# Shaping a nanobody against VSH-1 associated protein 2

A tyrosine, aromatic yet tipped with a polar hydroxyl, marks this site on VSH-1 associated protein 2 from Brachyspira pilosicoli. It sits in a loop beside strands rich in hydrophobic residues. All structures and binding outcomes here come from computation, and none has been tested at the bench.

Target: MVHGNIIKQGLYSDSTNPVKAGMPVAIKNVDGKGVIVPYSVTDNAFIGVAIEDTIVYDESVEGAKNYTPSVSYEGQIDCIAGGALTIGDKVKPTENGFEKDEDGTATVGVVLKGAAKKGDWATVLFI

Starting nanobody: DVQLVESGGGLVNPGGSLRLSCAASGRTSSIAYSGWFRQAPGKEREFVVAIFSGGVTLDAVSLEGRFTISRDNAKNTVYLQINSLRPEDTAVYYCASRTNTEGGFVFRPRFYDYWGQGTLVTVSS

Numbering runs sequentially along each chain, not by an antibody scheme. The nanobody's CDR3 loop lies against the target's F46, I47 and that tyrosine, Y73, and reaches the terminal I127. CDR2 covers the target's I27 and N29. Every substitution is in the nanobody, and each mutant is built on and compared with the working design, the best so far.

## CDR3 along the target's F46 strand

Y33M with G104N is predicted to be harmful. In CDR1, Y33 rests on the target's A45, whereas methionine finds no lasting partner. In CDR3, N104 preserves glycine's backbone hydrogen bond to the target's F46. Losing the ring may matter, although the nanobody's F52 picks up the target's I27.

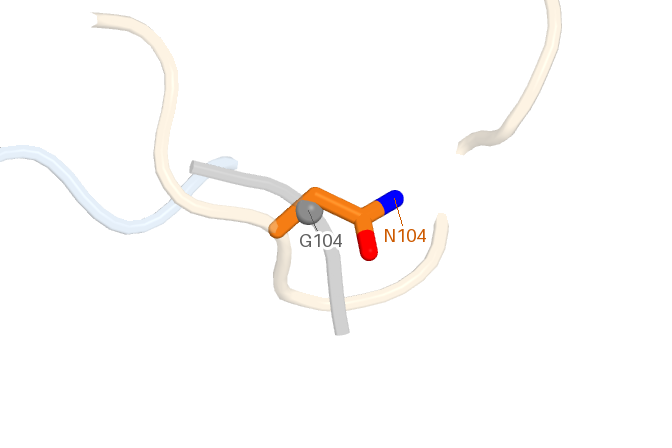
G104N, with no target residue near enough to draw; close-ups show old side chains in gray, new ones in orange and target residues in blue. Only one of the repeated predictions is pictured each time, with dashes for its possible hydrogen bonds; the text goes by what most predictions agree on, which may be fewer bonds.

V106F with R110V gives a large predicted loss. V106 pairs its backbone with the target's F46 and leans on I47, while R110 hydrogen bonds to the backbone of the target's T107 and I127. The mutant cannot be placed reliably. Phenylalanine may crowd the strand, and valine lacks arginine's reach and side-chain donors.

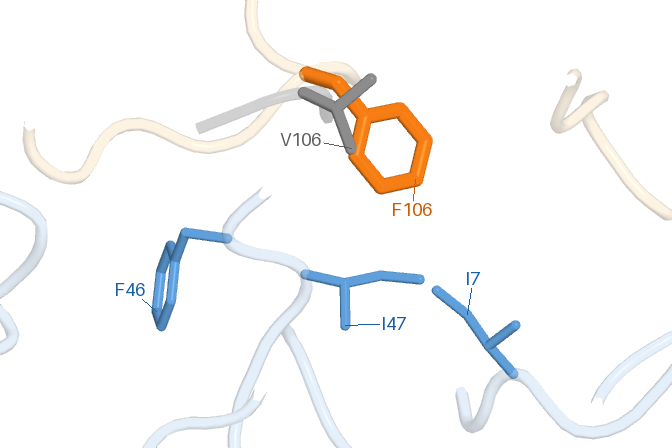
V106F beside the target's I7, F46 and I47.

Combining G54S and F105T is predicted to be very harmful. G54 in CDR2 makes a backbone hydrogen bond to the target's N29, and F105 fills a pocket formed by the target's F46, Y73, V108 and F126. No dependable binding mode emerges, plausibly because small, polar threonine leaves that pocket underfilled.

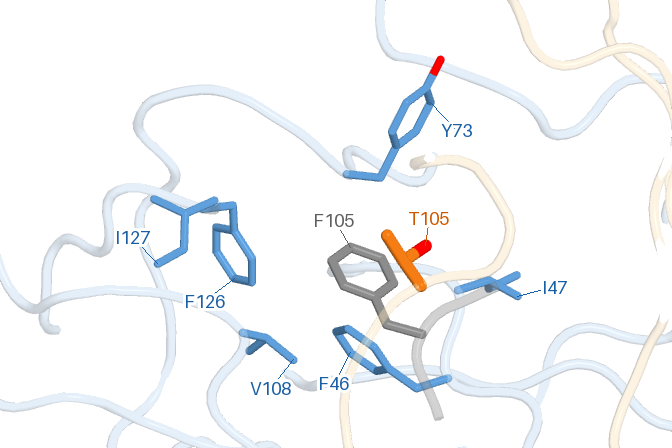
F105T among the target's F46, I47, Y73, V108, F126 and I127.

A32P with F107P brings a predicted gain, and both enter the working design. P32 in CDR1 grazes the target's N44, where alanine had no steady contact. P107 retains phenylalanine's contacts with the target's I47 and Y73 but gives up I7. Elsewhere, the nanobody's F52 gains the target's I27 and A45, and L58 gains I47, while Y33's contact, G104's hydrogen bond and R108's packing against I127 disappear. Proline restricts the backbone, so either substitution might steady a loop in a useful shape.

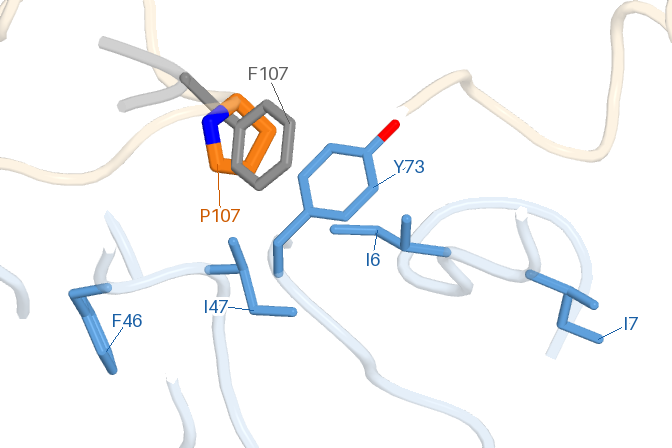
F107P near the target's I6, I7, F46, I47 and Y73.

F52W with F105Y produces a large predicted loss. F52 in CDR2 covers the target's I27 and A45, and F105 occupies the pocket. The mutant's position is uncertain. Tryptophan may be too bulky, or tyrosine may bury a hydroxyl without a partner.

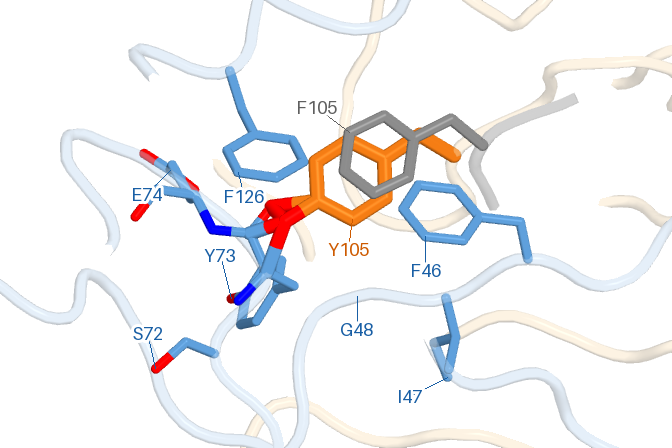
F105Y with the target's F46, I47, G48, S72, Y73, E74 and F126.

## Around the target's A45, I27 and I7

S34T with T101V is predicted to be helpful, and both are kept. Position 34 in CDR1 has no steady target contact before or after. In CDR3, T101's backbone hydrogen bond to the target's N44 gives way to valine resting against A45. That nonpolar pairing may help, but F52 loses A45 and R110 loses its bond to the target's T107, so the contacts do not clearly explain the gain.

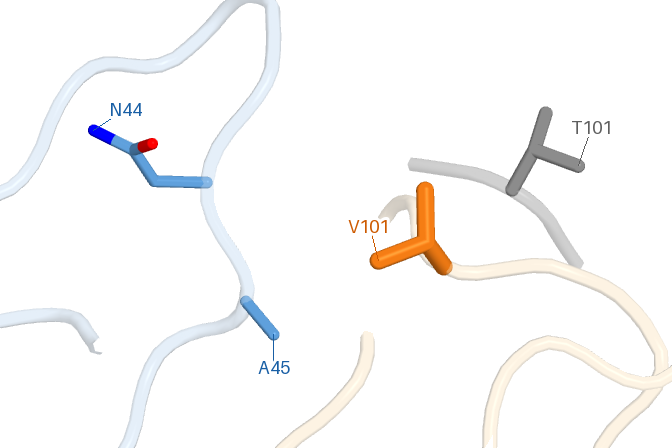
T101V next to the target's N44 and A45.

For V56L with R108V, the outcome is a predicted loss. Leucine in CDR2 keeps valine's contacts with the target's I27, N29 and G34 and adds K33. R108, however, lies against the target's Y73, forms a salt bridge with E74 and hydrogen bonds to the I127 backbone; its replacement only brushes Y73. The missing polar interactions probably outweigh the hydrogen bonds that R110 regains.

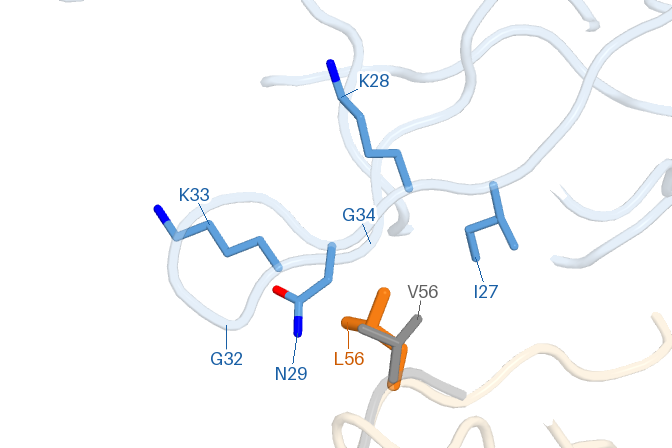
V56L facing the target's I27, K28, N29, G32, K33 and G34.

D59S with F105M yields a predicted gain, and the working design takes both. D59 in CDR2 only skims the target's I7, K8 and Q9, whereas serine settles against I7 and pairs backbones with it. The nanobody's V61 also reaches the target's N5, though V101 leaves A45. Flexible, nonpolar M105 still meets the target's F46, I47, Y73 and F126, losing G48 and V108. Shedding a charge beside hydrophobic I7 may allow a closer approach, but the substitutions' effects cannot be separated.

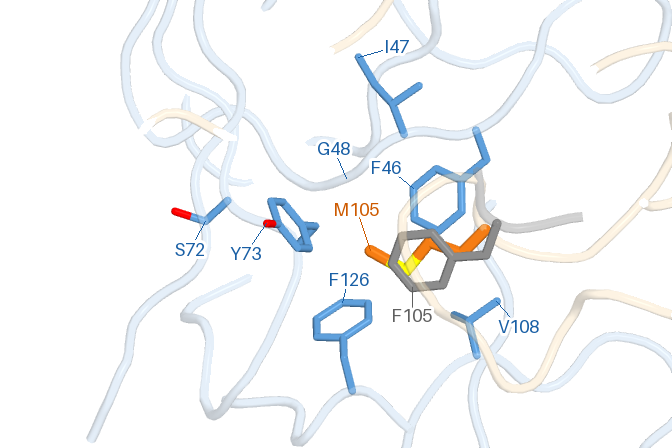
F105M amid the target's F46, I47, G48, S72, Y73, V108 and F126.

## The target's I47, between CDR2 and CDR3

M105T with P107L is predicted to be strongly harmful. Both original residues touch the target's I47 and Y73, and the mutant has no trustworthy placement. Threonine may again be too short for the pocket, while leucine removes proline's backbone constraint.

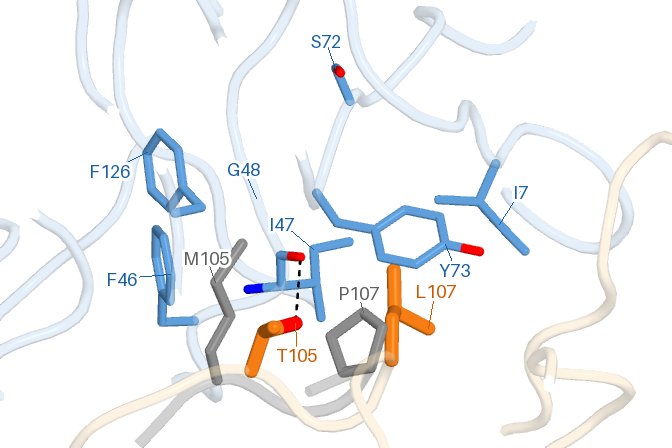
M105T and P107L with the target's I7, F46, I47, G48, S72, Y73 and F126.

A large predicted loss follows L58V with R108I. L58 in CDR2 now bridges the target's I6 and I47, and R108 holds E74 and the backbone of F126 and I127. The modelled complex becomes unreliable. Valine may fall short of the hydrophobic surface, and isoleucine cannot form a salt bridge.

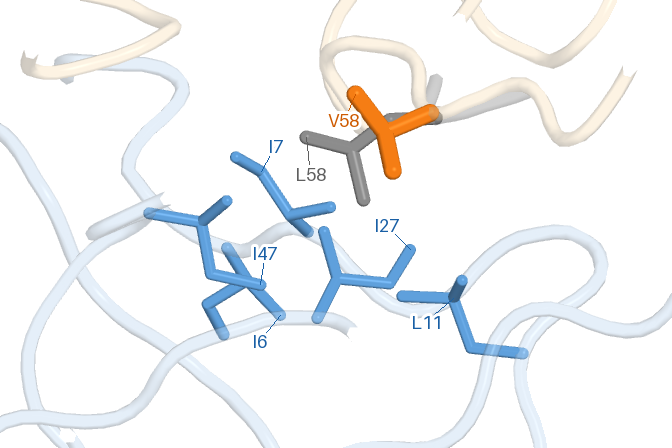
L58V near the target's I6, I7, L11, I27 and I47.

F52Y with V106A is also predicted to be very harmful. F52 lies over the target's I27 and A45, and V106 against A45 and I47. The mutant has no convincing fit. Alanine could still pair backbones with the target's F46, but would probably leave a gap, while tyrosine adds polarity to a nonpolar patch.

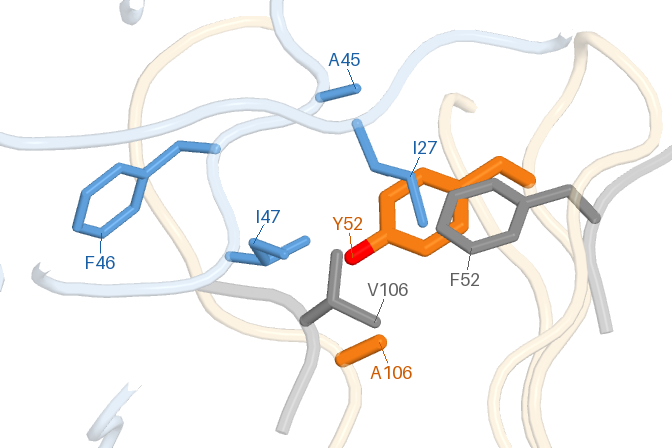
V106A and F52Y beside the target's I27, A45, F46 and I47.

## The CDR2 flank and the target's C-terminus

V56L with R110M comes out as a large predicted loss. Both retain their partners: the target's I27, N29, K33 and G34 for position 56, and I127 for position 110. Elsewhere, the nanobody's S59 lets go of the target's I7, and L58 shifts from I6 to I7. Leucine might displace CDR2, or arginine's charge might matter near the target's terminal carboxylate.

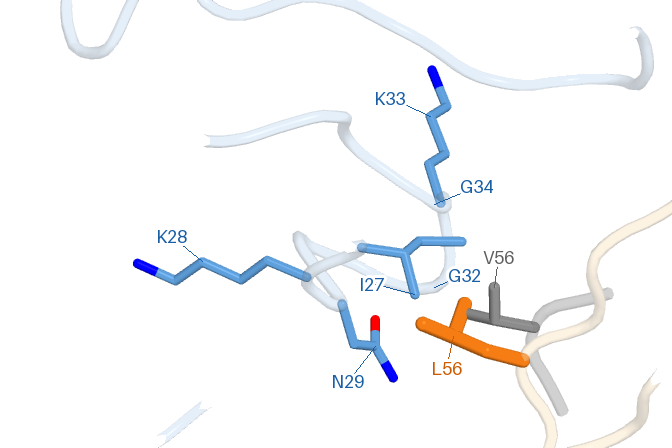
V56L against the target's I27, K28, N29, G32, K33 and G34.

L58S with F111Y is predicted to do great harm. L58 contacts the target's I6 and I47, and F111 in CDR3 covers the target's V108 and I127. Where the mutant would sit is unclear. Each substitution brings a hydroxyl to a hydrophobic contact, and serine also removes bulk.

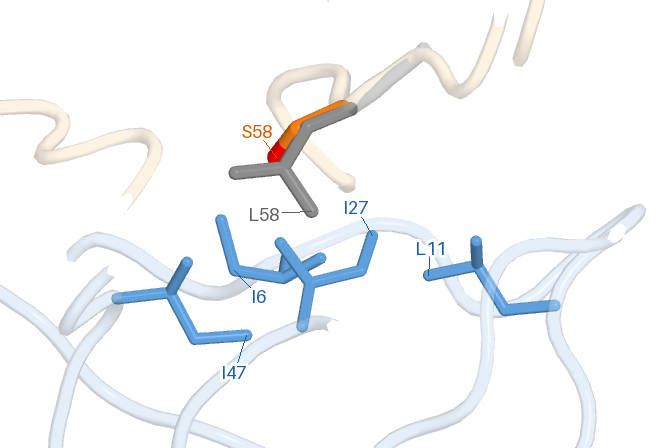
L58S, overlaid on the working design's pose, with the target's I6, L11, I27 and I47.

Pairing F52Y with T57S in CDR2 gives a predicted loss. Tyrosine still covers the target's I27 and A45, and serine, like threonine, just grazes L11 and I27. The unchanged contacts offer no explanation, though burying tyrosine's hydroxyl could be costly.

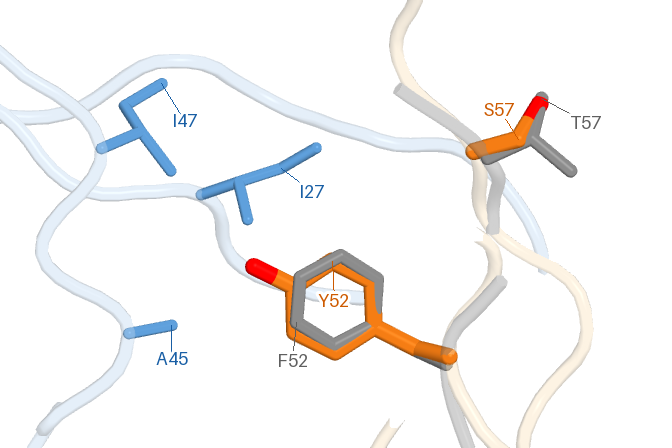
F52Y and T57S near the target's I27, A45 and I47.

E102Q with R108S is predicted to be highly harmful. In CDR3, glutamine drops E102's faint contact with the target's V41. S108 still bonds to the target's I127 backbone but loses Y73, E74 and F126. The nanobody's P107 gains the target's I7, while S59 loses it and L58 loses I6. The absent arginine is the likelier cause.

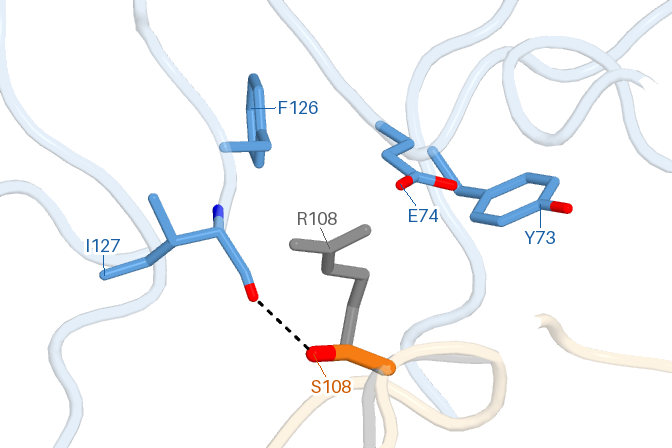
R108S with the target's Y73, E74, F126 and I127.

## The whole interface

The best design carries A32P, S34T, D59S, T101V, F105M and F107P. It is predicted to bind far better than the starting nanobody, and its modelled interface is confident.

Final nanobody: DVQLVESGGGLVNPGGSLRLSCAASGRTSSIPYTGWFRQAPGKEREFVVAIFSGGVTLSAVSLEGRFTISRDNAKNTVYLQINSLRPEDTAVYYCASRTNVEGGMVPRPRFYDYWGQGTLVTVSS

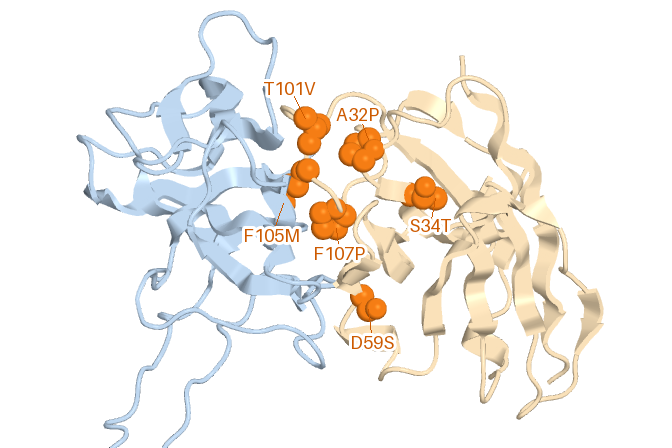
The final complex, with the target pale blue, the nanobody pale orange and the changed side chains as orange spheres.

Because substitutions come in pairs, preferences at single positions remain inferences. The predictions favor a sizeable nonpolar side chain, methionine or phenylalanine, at nanobody position 105 in the target's F46, Y73 and F126 pocket, followed by V106 and P107 against the target's I47. They favor R108 for the target's E74 and terminal backbone, with R110 and F111 beside I127. In CDR2, they favor hydrophobic F52, V56 and L58 across the target's I27, A45, I6 and I47, and a small, neutral S59 pairing backbones with I7. They argue against removing either arginine, shortening positions 58, 105 or 106, enlarging 52, 56 or 106, and bringing hydroxyls into the hydrophobic contacts.